Mutating a minibinder against a bacterial long-chain-fatty-acid-CoA ligase

The target was a bacterial long-chain-fatty-acid-CoA ligase, possibly just one domain of it, and the binder was a 66-residue miniprotein. All structures and binding outcomes here came from prediction, and none was measured.

Target sequence: MPNPSSYVHPIHFEDFDGFQFERLVFAYHVRAERWQTLEWYGQVGGDLGRDIWGIREDDESVCIQCVNRHKLTFAKIKEDLAKVLSAPHGIPDRFRVVERGTISAGMRDKIKAHVQAAGVKHCDL

Starting binder: GMYIIEIPEEEASPETILEAIRRALGLDEDEDEIALDYAIRATYDPETRTWTIEGYDKEEWYRRHQ

Predicted complex (target, then binder):
């Protein structure tokens, strides 16, 4: 019989790469920073389901958008931000994009400018 | 899911948090994390130094965030 470590998870938890990525991002953030609360909405329907929302110990609100494919576009960021701003939480203090791939410097500048123009104090890429 | 999982801060790691998420959603080990109707909340209590991981459904989320 195969070694248990090689059976470590032949279960297909990775069948949905995007959701696995979101869970990892969530779990990492829980430990990496000091939070009052951190919520993962990726499992709750539709377009709202791709974000993580946290309140740090110092009351800073942080919206974390996970991009689980290599096709990050400015149009996608605009669309996602509009949905985030229309959600019950309102305007976050910080908007963070966690991306598997590389984002060009020009794209980073464009995204930061757009996000800050919408009233978000900080943007992390 | 209405399961509440508590993790002492010193035991919190990516692995234990991922396991707590599965338990909070009521998923068996062989069940995929495809349950799109649930959200996860992690709340930290500094007095007890304990994380609480809780699953709740979409309608409960809307009730809390009206």
């Amino acid at each position: 019989m195969p070694n248990p470590s090689s059976y470590v998870h032949p279960i297909h938890f990775e069948d949905f790469d995007g959701f696995q990525f979101e869970r990892l991002v969530f779990a990492y953030h829980v430990r990496a920073e000091r939070w009052q609360t951190l919520e993962w909405y990726g499992q709750v329907g539709g377009d709202l389901g791709r974000d993580i929302w946290g309140i740090r110990e110092d009351d800073e609100s942080v919206c974390i958008q996970c991009v689980n494919r290599h096709k990050l576009t400015f149009a996608k960021i605009k669309e996602d931000l509009a949905k985030v701003l229309s959600a019950p939480h309102g305007i976050p203090d910080r908007f963070r994009v966690v991306e598997r791939g590389t984002i060009s410097a020009g794209m980073r500048d464009k995204i930061k400018a757009h996000v800050q123009a919408a009233g978000v104090k900080h943007c992390d890429l | 899911g209405m399961y509440i999982i508590e993790i002492p801060e010193e035991e919190a790691s990516p692995e234990t948090i991922l396991e707590a998420i599965r338990r909070a959603l009521g998923l068996d080990e062989d069940e995929d994390e495809i349950a799109l109707d649930y959200a996860i909340r992690a709340t930290y209590d500094p007095e007890t130094r304990t994380w609480t991981i809780e699953g709740y459904d979409k309608e409960e989320w809307y009730r809390r965030h009206q």

The site had a helical part, including target Phe19, Arg23, Phe26, Ala27, Val30 and Arg31, and a strand running from Gln36 to Gly42, followed by a loop. In the starting model, the binder's first helix and the loop after it lay against the helical part. Its second strand paired with the target's strand through backbone hydrogen bonds, and its C-terminal helix reached target Tyr41 and Val44. Each mutant was compared with the parent sequence, meaning the best design up to that point.

1. Modelling R41H suggested far poorer binding. Arg41, on the binder's second strand, had packed against target Glu39 and formed a salt bridge with it. Histidine is shorter and mostly uncharged, so it probably could not replace that pairing. The mutant could not be placed reliably on the target and was dropped.

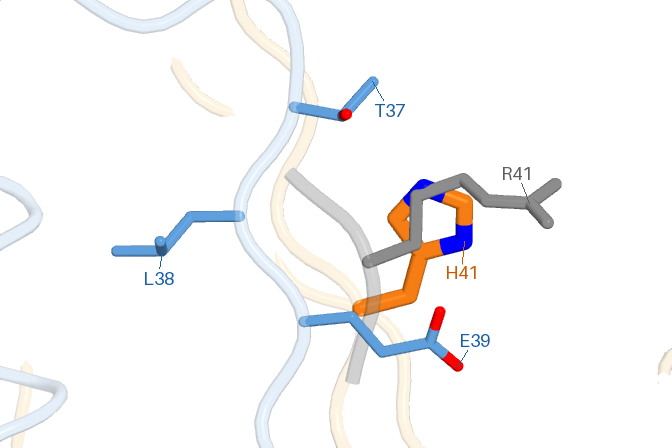
R41H beside target Thr37, Leu38 and Glu39, with the old side chain gray, the new one orange and target residues blue. Dashes in these pictures mark polar contacts in a single prediction; the text follows the consensus of the predictions, so the two can differ.

2. With E33N and D37L, predicted affinity declined from the parent sequence. In the binder's loop, Glu33 had made a salt bridge to target Arg23, while Asp37 only grazed target Gln43 and Val44. Removing both charges left no dependable model of the complex, and either mutation could have been responsible.

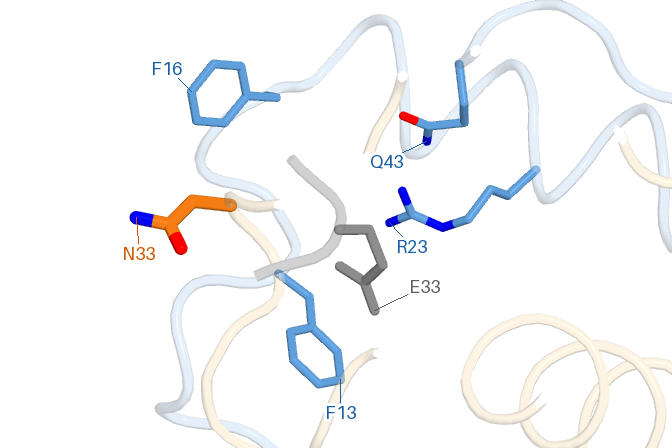
E33N overlaid on the parent pose, near target Phe16 and Arg23.

3. I40R made for a much worse binder in the prediction, with no convincing docked arrangement. Binder Ile40 had rested on target Phe26 and Trp40 while its backbone hydrogen-bonded to Trp40. The likely problem was placing a charge against two aromatic rings, right where the strands paired.

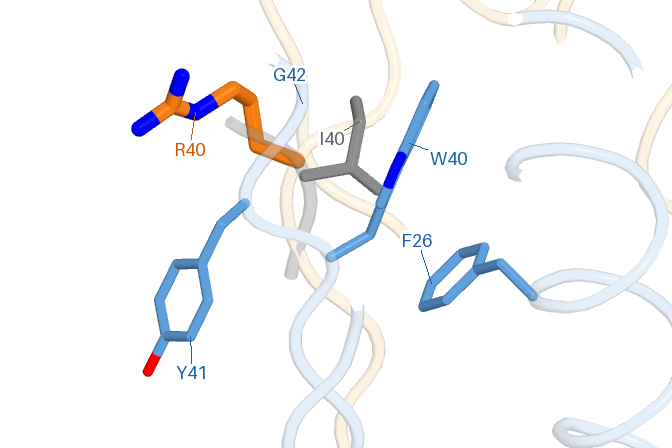
I40R with target Phe26 and Trp40.

4. Checked in silico, Y56K with H65L looked like a large downgrade. Tyr56, on the binder's third strand, had hydrogen-bonded to target Glu39, and His65, in its last helix, had touched target His89. Lysine might in principle suit a glutamate, but no trustworthy complex emerged, and the two mutations could not be judged separately.

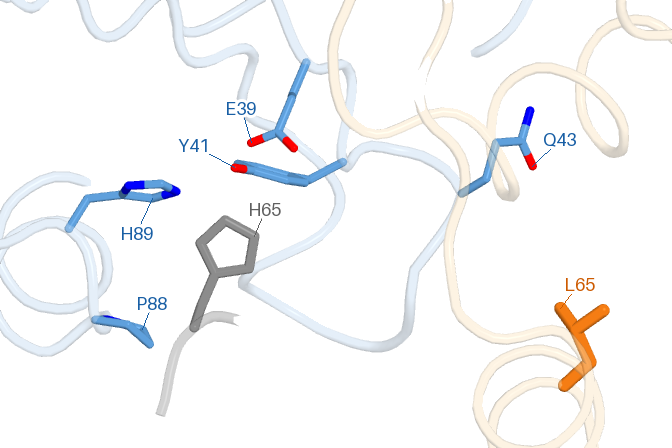
H65L overlaid on the parent pose, near target Pro88 and His89.

5. The computed consequence of W61Q for complex formation was a heavy loss. Trp61, in the binder's last helix, had packed against target Tyr41 and Leu48. Glutamine offers a smaller, polar surface in place of the broad indole ring, which may explain why the mutant found no well-defined position.

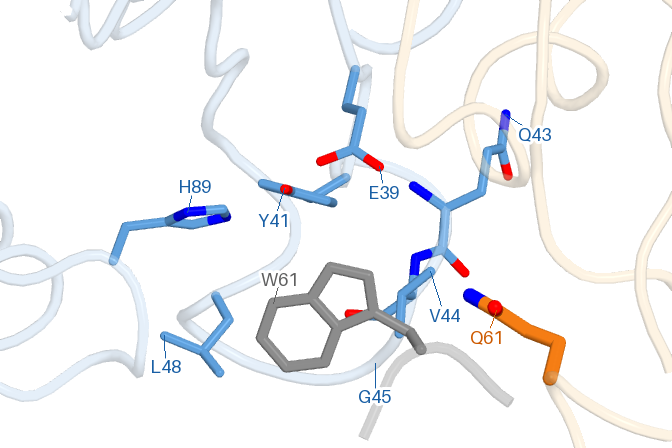
W61Q overlaid on the parent pose, near target Tyr41 and Leu48.

6. E33M with Y56F was predicted to destabilize the complex severely. Methionine removed the charge that had paired with target Arg23, and phenylalanine removed the hydroxyl that had bonded to target Glu39. The docking became uncertain, but neither polar contact had been tested alone.

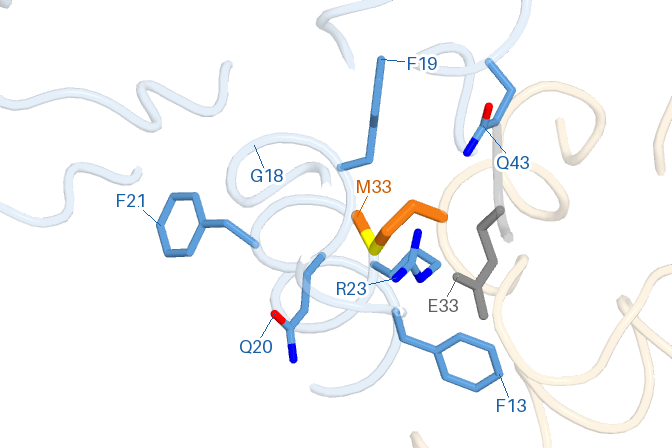
E33M overlaid on the parent pose, near target Phe19 and Arg23.

7. Modelling I34P with Y38F suggested better binding, and this mutant became the parent sequence. Binder Ile34 had packed on target Phe16, whereas Pro34 lay against Phe19. Binder Tyr38 had only brushed target Gln43 and Val44, whereas Phe38 made a backbone hydrogen bond to Gly42, extending the strand pairing. Proline may also have stiffened the loop, though the credit could not be divided. The gain came despite the loss of salt bridges from binder Glu9 to target Arg34 and binder Glu33 to target Arg23.

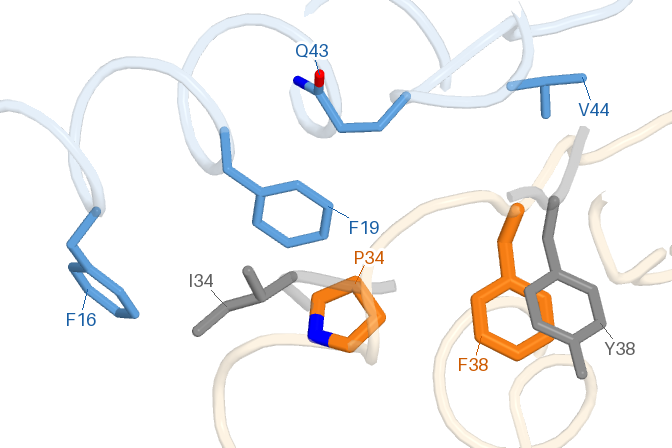
I34P and Y38F with target Phe16, Phe19, Gln43 and Val44.

8. With E33Y and A42W, predicted affinity fell far below the parent sequence, and no reliable complex was obtained. Binder Glu33 had by now settled against target Phe19. Binder Ala42 had touched target Phe26 and shared a backbone hydrogen bond with Leu38. Tryptophan may have been too large for that spot in the paired strand, although the tyrosine could also have contributed.

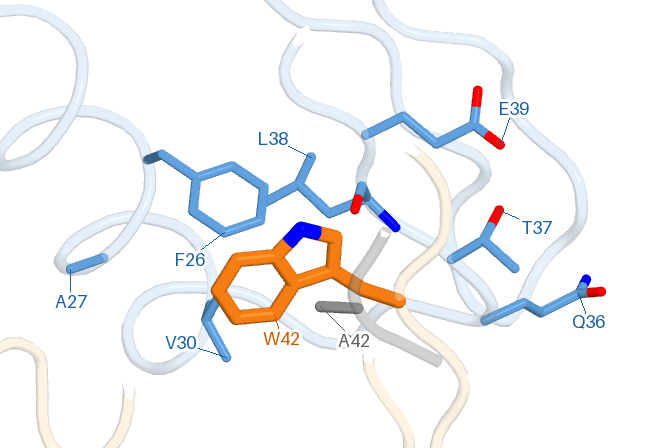
A42W overlaid on the parent pose, near target Phe26, Val30 and Leu38.

9. A12E with Y62Q made for a worse binder in the model. In the binder's first loop, Glu12 replaced the backbone hydrogen bond from Ala12 to target Arg31 with packing and a salt bridge. In its last helix, Gln62 kept neither the packing nor the hydrogen bond that Tyr62 had made with target Val44. Binder Tyr44 also lost its backbone bond to target Gln36, and binder Trp51 its contact with target Trp35. The new salt bridge was apparently not enough to compensate.

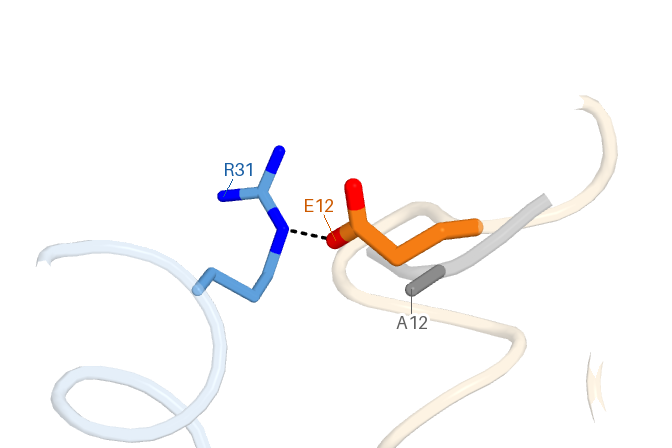
A12E with target Arg31.

10. In silico, W51Y looked like an upgrade, and it was carried forward. Trp51, on the binder's third strand, had packed on target Val30 and Trp35, while Tyr51 packed on Val30 and Arg31. Binder Ile21 gained a contact with target Ala27, although binder Tyr44 lost its backbone bond to target Gln36. The smaller ring may have let the binder sit more snugly against the target's helix.

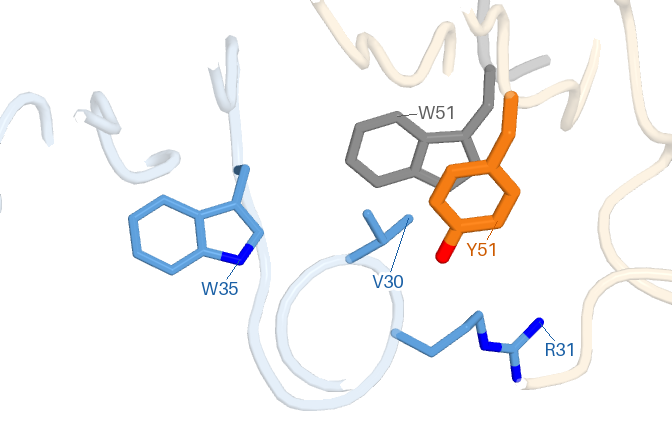
W51Y with target Val30, Arg31 and Trp35.

11. For R41E with A42W, the computed result was a large loss in complex formation. Glutamate put a negative charge where binder Arg41 had paired with target Glu39, and tryptophan again added bulk where binder Ala42 had met target Phe26. Repulsion, crowding or both could explain why the mutant had no credible placement.

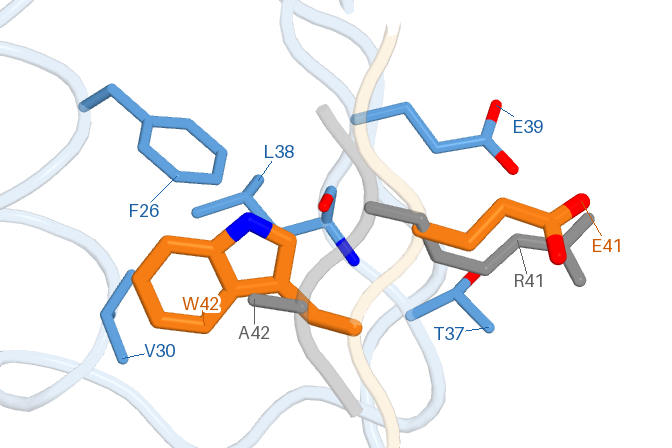
R41E and A42W overlaid on the parent pose, near target Phe26, Leu38 and Glu39.

12. L25A with E33W was predicted to destabilize the complex. Binder Leu25, in the first helix, and Glu33 had both packed on target Phe19. Ala25 made no lasting contact, Trp33 lay against target Arg23 instead, and binder Pro34 also left Phe19. Despite some new contacts from the binder's strands, uncovering that aromatic ring was a plausible cost.

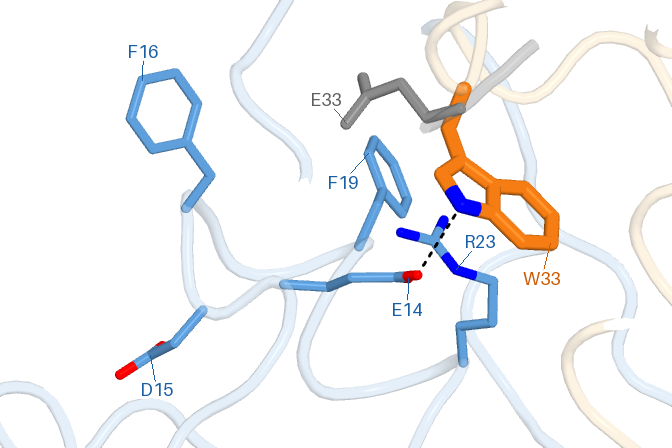
E33W with target Phe16, Phe19 and Arg23.

13. Modelling E9D with R41K suggested poorer binding. Binder Asp9 lost the backbone hydrogen bond that Glu9 had made to target Arg31. Binder Lys41 packed on target Thr37 and Glu39 but formed no salt bridge, despite keeping the positive charge. Arginine's reach and forked tip may therefore matter, although the change at position 9 clouded the comparison.

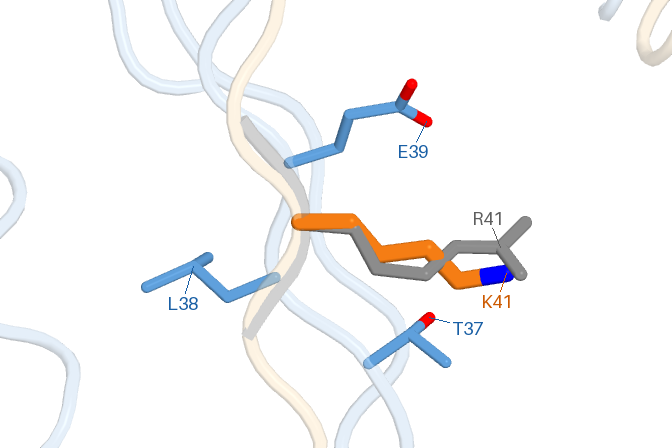
R41K with target Thr37, Leu38 and Glu39.

14. With I17Y, predicted affinity dropped steeply from the parent sequence. Ile17, in the binder's first helix, had fitted against target Ala27, Val30 and Arg31. A long, rigid tyrosine probably did not fit between the two helices, and the binder's position became uncertain.

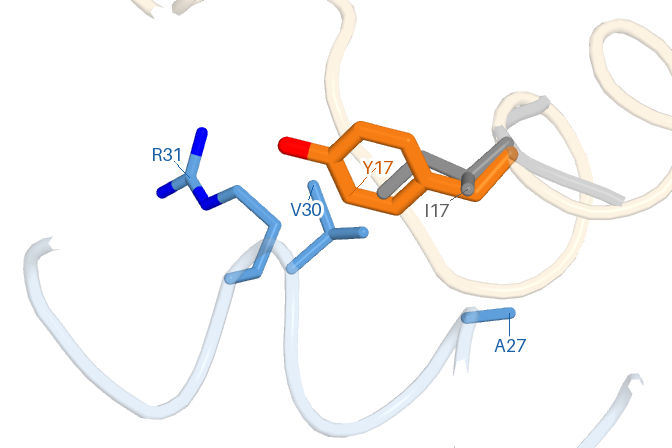
I17Y overlaid on the parent pose, near target Ala27, Val30 and Arg31.

15. D37T was expected to make a worse binder. Asp37, in the binder's loop, had packed on target Gln43, whereas threonine only skimmed Gln43 and Val44. Binder Asp32 also lost its backbone hydrogen bond to target Gln20. Other contacts came and went across the interface, so they gave no clear explanation.

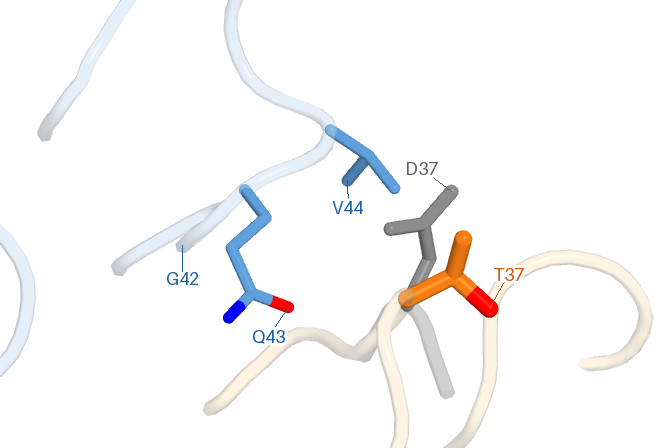
D37T with target Gly42, Gln43 and Val44.

16. Checked in silico, I21P with I40Y looked like a downgrade, and the binder shifted on the target. Binder Ile21 had packed against target Arg23, Phe26, Ala27 and Trp40, and proline held none of these contacts steadily. Binder Tyr40 kept the packing and backbone bond of Ile40. Suspicion therefore fell on the proline, which tends to disrupt a helix, though it was not tested alone.

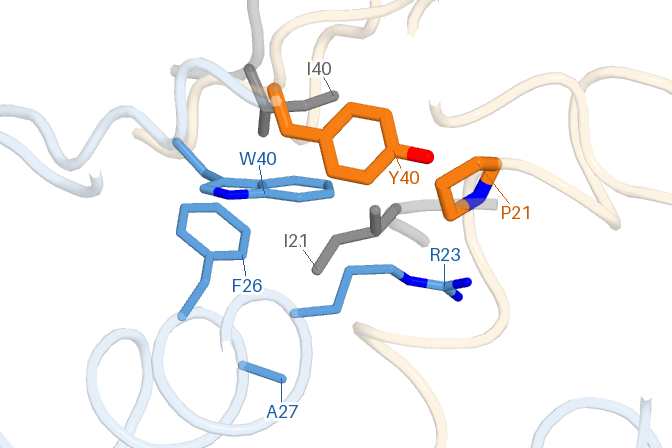
I21P and I40Y with target Arg23, Phe26, Ala27 and Trp40.

17. The computed effect of L18A with E33K on complex formation was a gain, and both mutations were kept. In the binder's first helix, Leu18 had packed on target Arg23, Leu24 and Ala27, whereas Ala18 touched only Arg23 and made a backbone hydrogen bond to it. Binder Lys33 lay across target Phe16 as well as Phe19, a setting that can suit a long, positively tipped side chain. Binder Pro14 reached target Tyr28, and binder Arg22 met target Arg23 despite their like charges. The smaller alanine may have let the helix reseat, but neither mutation was isolated.

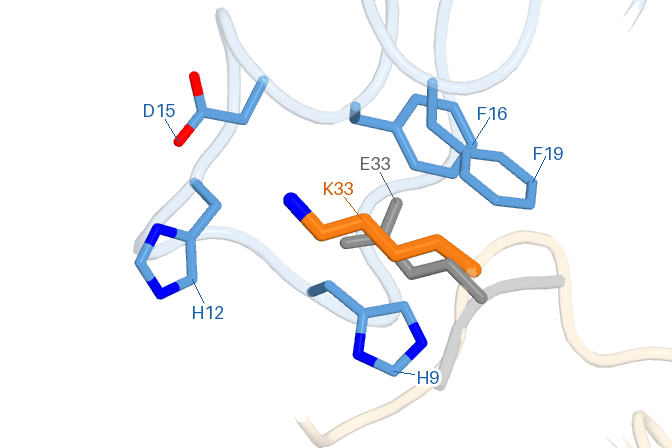
E33K with target Asp15, Phe16 and Phe19.

The best design overall carried L18A, E33K, I34P, Y38F and W51Y. It was predicted to bind far better than the starting sequence, with a confidently modelled interface.

Final binder: GMYIIEIPEEEASPETIAEAIRRALGLDEDEDKPALDFAIRATYDPETRTYTIEGYDKEEWYRRHQ

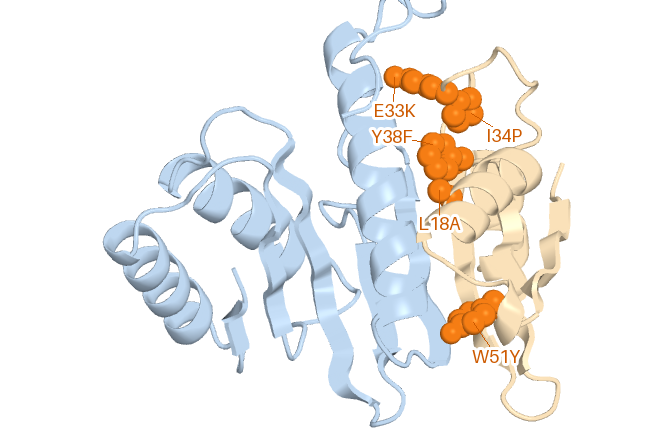
The final complex, with the target pale blue, the binder pale orange and side chains that differ from the start as orange spheres.

On this target, the predictions favored a binder strand paired with target Leu38, Trp40 and Gly42. That strand did best with a hydrophobic residue at position 40 against target Phe26 and Trp40, arginine at 41 facing target Glu39, and a small residue at 42. On the helical side, the models favored aliphatic side chains at binder positions 17 and 21, and tyrosine at 51 against target Val30 and Arg31. Target Phe19 was covered by binder Leu25, Lys33, Pro34 and Phe38, while binder Trp61 supplied a broad ring against target Tyr41. Support for Ala18, Ile21, Leu25, Lys33, Pro34, Phe38 and Ala42 came only from paired mutations.

The predictions argued against a charge at binder position 40, replacing Arg41, a bulky ring at 17, glutamine at 61 and threonine at 37. Less directly, they disfavored tryptophan at 42 and proline at 21. Apart from the pairing with target Glu39, salt bridges were a poor guide to predicted binding, and shape and backbone pairing seemed to count for more.